# Side-chain recognition between a minibinder and a DUF309 domain-containing protein

A surface that mixes oily and charged groups poses a double problem: a partner must cover the former without stripping the latter of water and offering nothing in return. The largely helical site on this DUF309 domain-containing protein from Chloroflexota posed that problem for a 94-residue minibinder.

Target sequence: MLTADCKGKPSTLALKGIELFNRQEFFEAHEELEHAWNEEPGPARELYRGILQVAVAYLQVTRQNYNGALKMFLRMRQWLDPLPDKCRGVDVAQLRADALAARAELERLGPERIGEFDRGLFKPLVIGDS

Starting binder: MDEEKIEELKEKLEYGLDNVDKVDPIDILDTFEEDEFEEAVKIAKEFAKEIAKDVKDPKEKLKKLKFIKFFLLYASAKEDEELEKLIEKAKKEQ

Backbone model:
Amino acid sequence: MLTADCKGKPSTLALKGIELFNRQEFFEAHEELEHAWNEEPGPARELYRGILQVAVAYLQVTRQNYNGALKMFLRMRQWLDPLPDKCRGVDVAQLRADALAARAELERLGPERIGEFDRGLFKPLVIGDS
Amino acid sequence: MDEEKIEELKEKLEYGLDNVDKVDPIDILDTFEEDEFEEAVKIAKEFAKEIAKDVKDPKEKLKKLKFIKFFLLYASAKEDEELEKLIEKAKKEQ
Repeated sequence: MLTADCKGKPSTLALKGIELFNRQEFFEAHEELEHAWNEEPGPARELYRGILQVAVAYLQVTRQNYNGALKMFLRMRQWLDPLPDKCRGVDVAQLRADALAARAELERLGPERIGEFDRGLFKPLVIGDS
Repeated sequence: MDEEKIEELKEKLEYGLDNVDKVDPIDILDTFEEDEFEEAVKIAKEFAKEIAKDVKDPKEKLKKLKFIKFFLLYASAKEDEELEKLIEKAKKEQ
């Protein structure tokens, strides 16, 4: 059951990926989170999938790929929305809100203004005790 | 989906695979319509088998297999066990 598997803390690989995410090293973050996802046997592996999808969306914004970023923001909902608000110490509710705010700004700017995107909107993940 | 459309999808993916250093898998997927994703996943899995067999340089093989892995991750919710075995084999060849 996902809620039960969300108790505890992220794996060592996932913590490394989250650290990279919080430094805005999104390509490296997604690689580490992919490893964490591959090695996680339980349904909470979908937490790592959700985070890596956000990392890829943010990566596409930094590459000024409007269509790729928007497509990923739209697709990530299927992996983020079913997660509990908090999973393995990660504040998923905050992550969803941050990703939504980033998507809203991307859409407001549009493809011709994507270079104006404020990277301060790429908020670090909030991790606390489970 | 007709054969001409399937060939078009193959050509898009081949372009990415021929240019893995310059082209991100998400950019290739961006050229696909939502109703094409299921077929694109099938095509990508077949290309992975061909790459594992035909590409001799281990670095090039690994880059292309990882490209397909990211493409599948973005287009599909499912891990592909066969692709993971091919990637592990390619890593060992380095």

All structures and changes in binding were computed, and none was checked by experiment. Each round compared a variant with the baseline, the best design up to that point. Swaps always refer to the binder, which began without a reliably modelled position on the target.

## 1. Y74->F

As a result of Y74->F, predicted affinity was essentially neither gained nor lost. The swap removed a hydroxyl from helix 4 while keeping the aromatic ring. Neither design could be placed reliably, so the comparison said little about that hydroxyl, and tyrosine stayed.

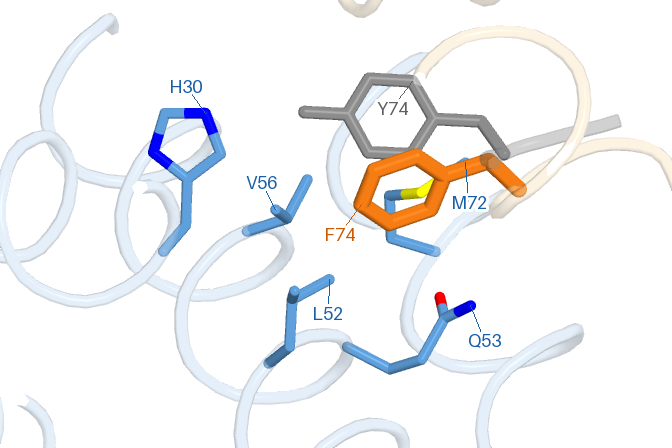
Y74->F beside target H30, V56 and M72, with the old side chain gray, the new one orange and target residues blue. Dashes in these pictures mark polar contacts in a single prediction; the text follows the consensus of the predictions, so the two can differ.

## 2. E34->Q

For E34->Q, the predicted outcome was a loss of affinity. An acid in binder helix 3 became a neutral amide of similar size. The charge may have mattered, but there were no trustworthy contacts to confirm this.

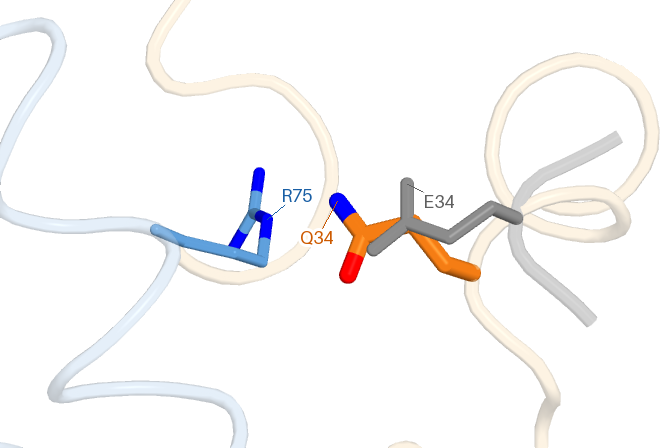
Binder swap E34->Q beside target R75.

## 3. F32->Y

Under F32->Y, the interface was expected to weaken. This loop residue acquired a hydroxyl, but with the binding geometry still uncertain, the loss went unexplained.

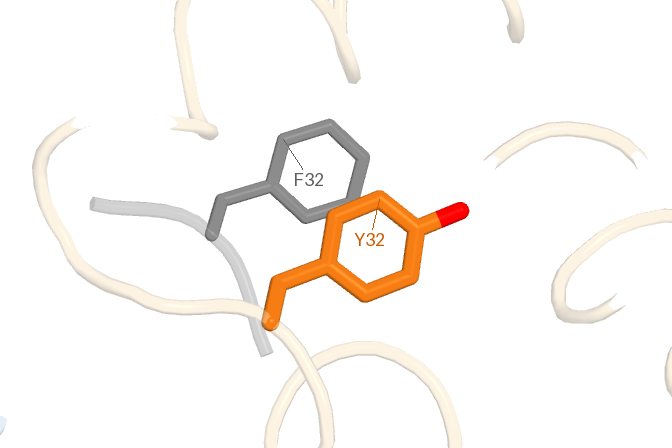
F32->Y, with no target residue near enough to be drawn.

## 4. A77->Q

With A77->Q, computed affinity stayed about level. A longer, polar side chain at this loop position did not settle the binder's placement, and the starting design remained the baseline.

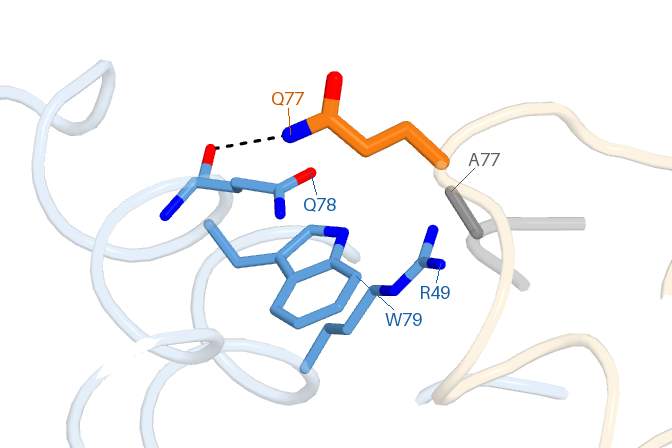
A77->Q with target R49, Q78 and W79.

## 5. L29->F and E84->R

For L29->F with E84->R, the prediction was a large gain of affinity, and a credible complex emerged. In binder helix 2, F29 lay against target K71, M72 and R75, with a backbone hydrogen bond to K71. A broad ring plausibly suited methionine and the hydrocarbon stems of those basic residues.

In helix 5, R84 hydrogen-bonded to the backbone of target N38, despite the nearby positive charge of target R45. The round did not separate the two contributions, and both swaps entered the baseline.

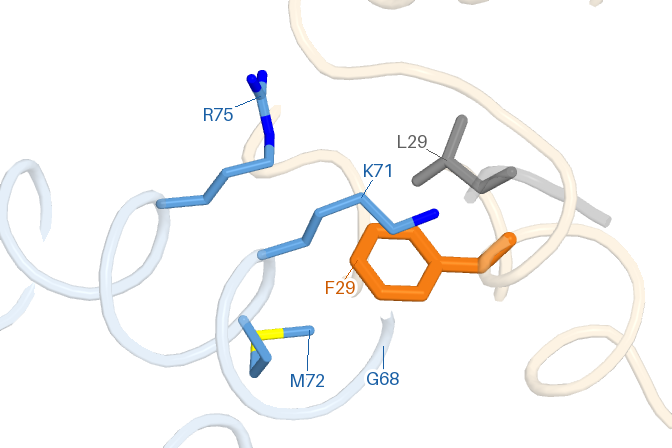
L29->F among target G68, K71, M72 and R75.

## 6. F37->I

Under F37->I, the modelled interface became weaker. The ring in helix 3 had rested on target K71 and R75, whereas isoleucine reached only R75, suggesting that it was too small to span both. Binder D24 gained a salt bridge to target R63, but binder F29 and L73 lost their packing with target M72 and W37, respectively. Phenylalanine was retained.

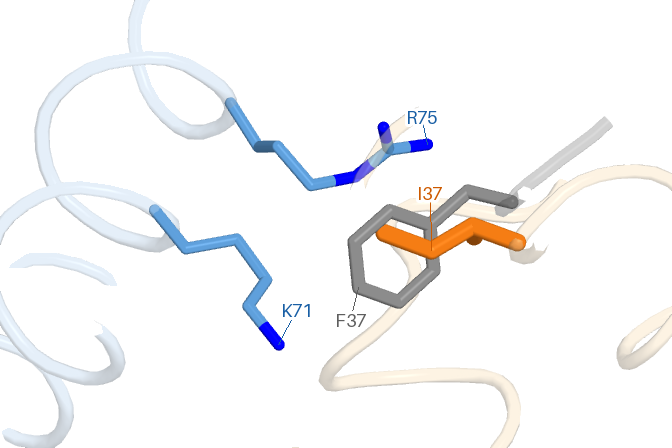
F37->I beside target K71 and R75.

## 7. L73->I

As a result of L73->I, predicted affinity rose greatly. In helix 4, leucine had contacted target E34, W37 and R49. Isoleucine kept W37 and a backbone hydrogen bond to target Q53, but exchanged the charged neighbors for target L52. Branching closer to the backbone apparently gave it a better hydrophobic fit.

Elsewhere, binder D30 gained a hydrogen bond to target Q60 while losing one to the G68 backbone, and binder E34 came against target R75 as F29 withdrew. The swap was carried forward.

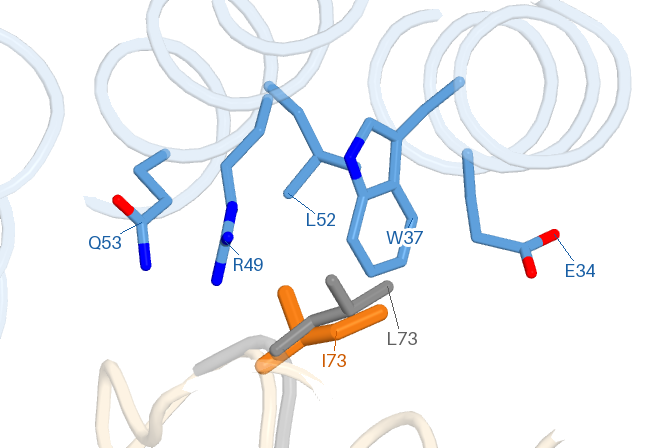
L73->I among target E34, W37, R49, L52 and Q53.

## 8. D30->T and I73->H

The computed outcome for D30->T with I73->H was a large loss of affinity. In helix 2, D30 had hydrogen-bonded to target Q60, N65 and, through the backbone, K71; threonine merely leaned on target G68 and K71. The more polar H73 kept target W37 but lost L52 and the backbone bond to Q53. Either swap could have been responsible, and neither was kept.

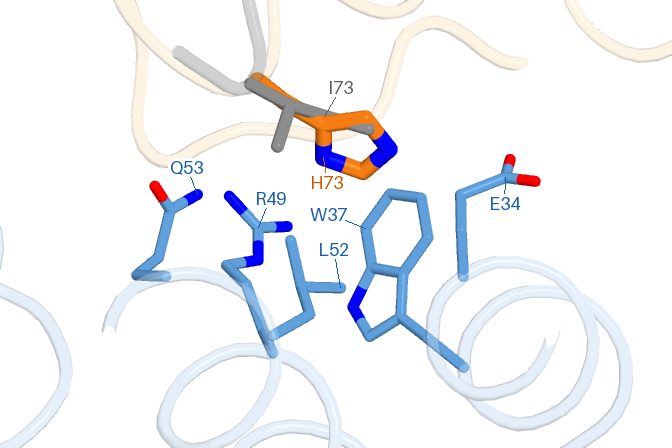
I73->H with target W37, L52 and Q53.

## 9. S76->G

Under S76->G, the interface was predicted to weaken. This loop serine had hydrogen-bonded to target Q53 and the R75 backbone, touched R75 and Q78, and made backbone bonds to Q78 and W79. Glycine preserved only the W79 bond. Losing the hydroxyl and adding flexibility probably loosened the network, and serine stayed.

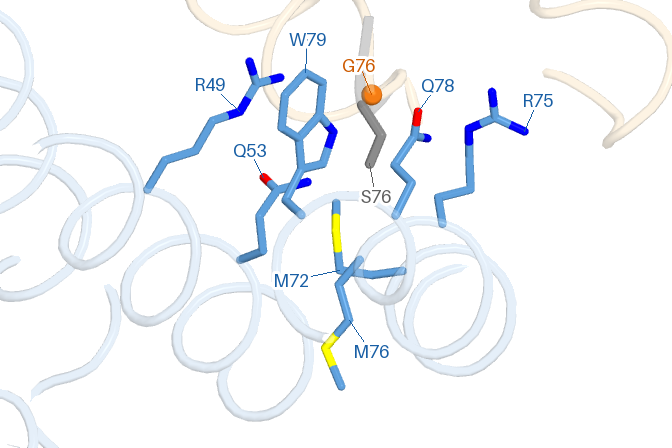
S76->G among target Q53, R75, Q78 and W79.

## 10. F70->Y and Y74->W

As a result of F70->Y and Y74->W, much predicted affinity was lost. Both swaps enlarged aromatic residues in helix 4. F70 had covered target H30 and E34; tyrosine instead met F27 and H30 and hydrogen-bonded to E31. W74 kept target V56 and added M72, but gave up the packing and hydrogen bond that Y74 had made with H30.

Binder D30, K69 and S76 also lost hydrogen bonds, suggesting that the combined bulk shifted the interface. The pair was discarded.

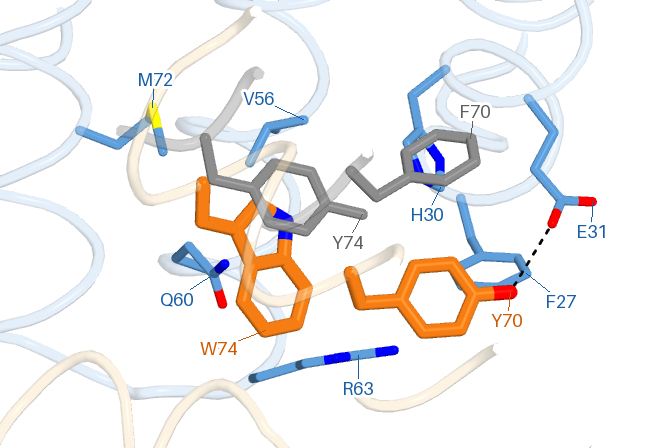
F70->Y and Y74->W with target F27, H30, E31, V56 and M72.

## 11. K66->M

For K66->M, the predicted outcome was a gain of affinity. The lysine in helix 4 had no persistent target partner, and methionine only grazed target E34, too little to explain the result directly. Nearby binder K69, however, gained packing against that glutamate, so the benefit may have come through a neighbor. M66 joined the baseline.

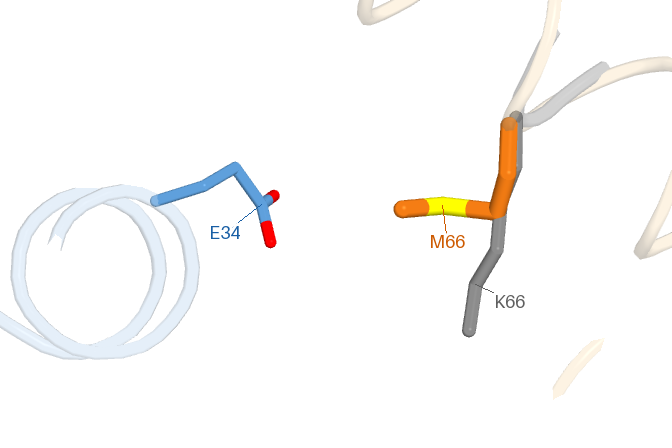
K66->M beside target E34.

## 12. I73->P and E79->W

Under I73->P with E79->W, the expected interface became far weaker, and the binder could no longer be placed with confidence. I73 had fitted against target W37 and L52, while loop residue E79 had touched W37 and formed a salt bridge with target R45. Proline may have distorted helix 4, and tryptophan removed a complementary charge, but their effects could not be separated. Both were dropped.

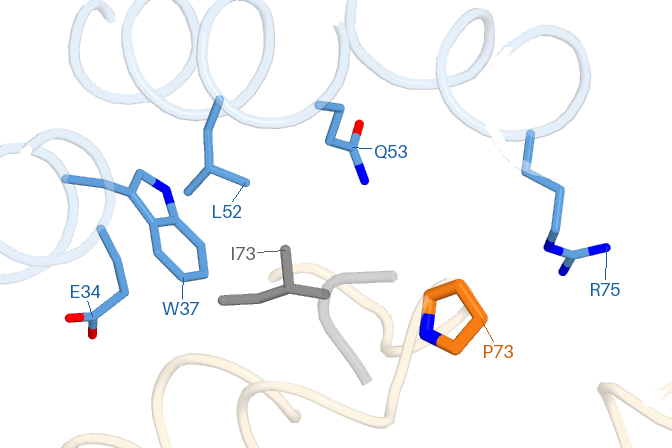
I73->P laid onto the earlier design's pose, with target W37, L52 and Q53.

## 13. E34->N and R84->E

With E34->N and R84->E, computed affinity fell sharply. Binder E34 had lain along target R75 and formed a salt bridge with it; the shorter, neutral asparagine touched target K71 instead. Returning position 84 to glutamate removed the bond to the backbone of target N38 and left no lasting contact. Both losses plausibly contributed, and the baseline stood.

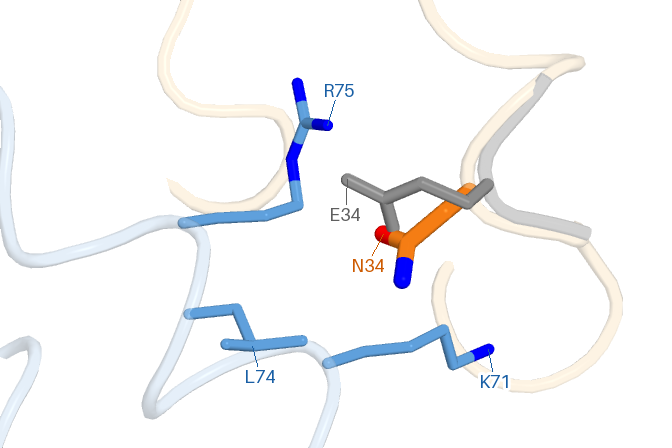
Binder swap E34->N with target K71, L74 and R75.

## 14. Y74->L

The prediction for Y74->L was a large loss of affinity. Leucine contacted target V56 and M72 but, like tryptophan earlier, lost both the packing and the hydrogen bond with H30. Binder K69 also lost its salt bridge to target E34.

Hydrophobicity alone therefore seemed insufficient, and tyrosine was kept. Because phenylalanine had made little difference in the uncertain starting complex, ring shape may have mattered as much as the hydroxyl.

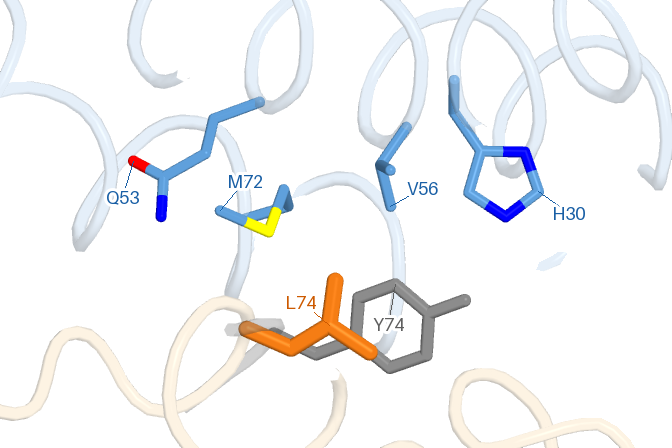
Y74->L among target H30, Q53, V56 and M72.

## 15. F37->Q

Under F37->Q, the interface was predicted to become much weaker, and no dependable binding geometry remained. Glutamine presumably offered the stems of target K71 and R75 a poor substitute for a flat, nonpolar ring, consistent with the milder loss for the still hydrophobic isoleucine. The baseline was unchanged.

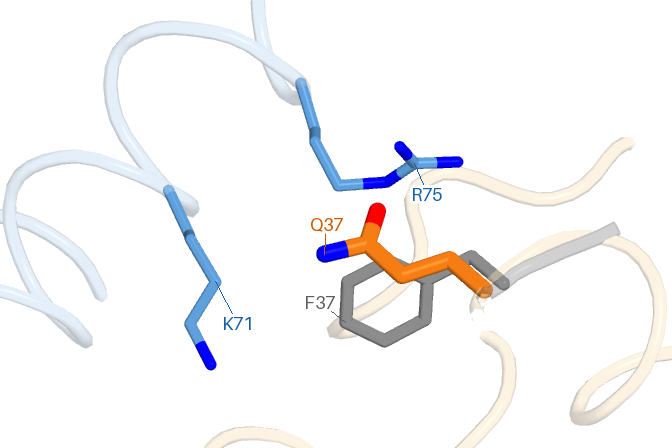
F37->Q laid onto the earlier design's pose, beside target K71 and R75.

## 16. F70->H

As a result of F70->H, modelled affinity dropped steeply. Histidine hydrogen-bonded to target E34 but surrendered phenylalanine's packing against H30 and E34. Adjacent binder K69 also lost packing with target E34 and W37. The new polar bond apparently could not repay the lost surface contact, and the swap was not adopted.

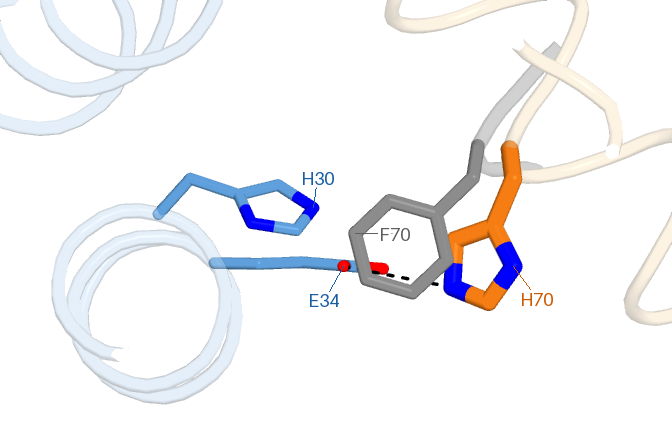
F70->H beside target H30 and E34.

## What the target wants from a binder

The best design was the baseline established in round 11. It carried L29->F, K66->M, L73->I and E84->R, had a confidently modelled interface, and ranked far above the start in predicted binding.

Final binder: MDEEKIEELKEKLEYGLDNVDKVDPIDIFDTFEEDEFEEAVKIAKEFAKEIAKDVKDPKEKLKKLMFIKFFLIYASAKEDEELRKLIEKAKKEQ

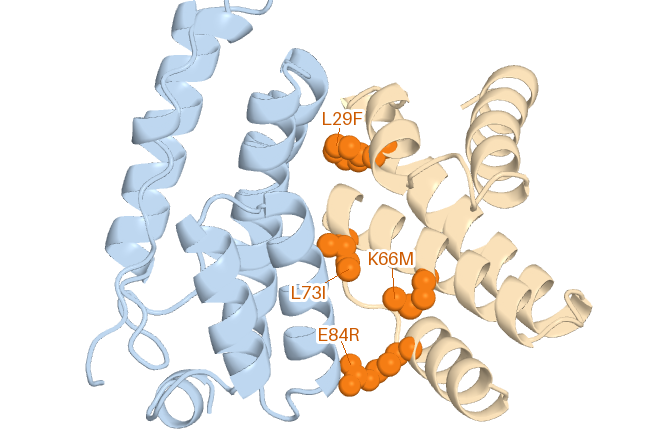
The whole final complex, with the target pale blue, the binder pale orange and side chains that differ from the start as orange spheres.

Along binder helix 4, the predictions favored closely fitted shapes: isoleucine at 73 against target W37 and L52, phenylalanine at 70 against target H30 and E34, and tyrosine at 74 against target H30 and V56. At the margin, they preferred methionine to lysine at 66. Around target K71 and R75, they favored nonpolar rings at binder 37 and, on evidence from a paired swap, 29.

Polar contacts completed the preferred interface, notably the bond from binder S76 to target Q53. The best model also matched binder acids D30, E34 and E79 with target Q60, R75 and R45, respectively, and binder R84 with the backbone of target N38. Support for these came mainly from paired swaps, while binder K69, the salt-bridge partner of target E34, was never varied.

The predictions disfavored replacing the rings at 37, 70 and 74 with smaller or more polar groups, enlarging 70 and 74 together, and placing glycine at 76. Pairs that put histidine or proline at 73 also fared badly. A new hydrogen bond or salt bridge did not make up for disturbing packing that already fitted.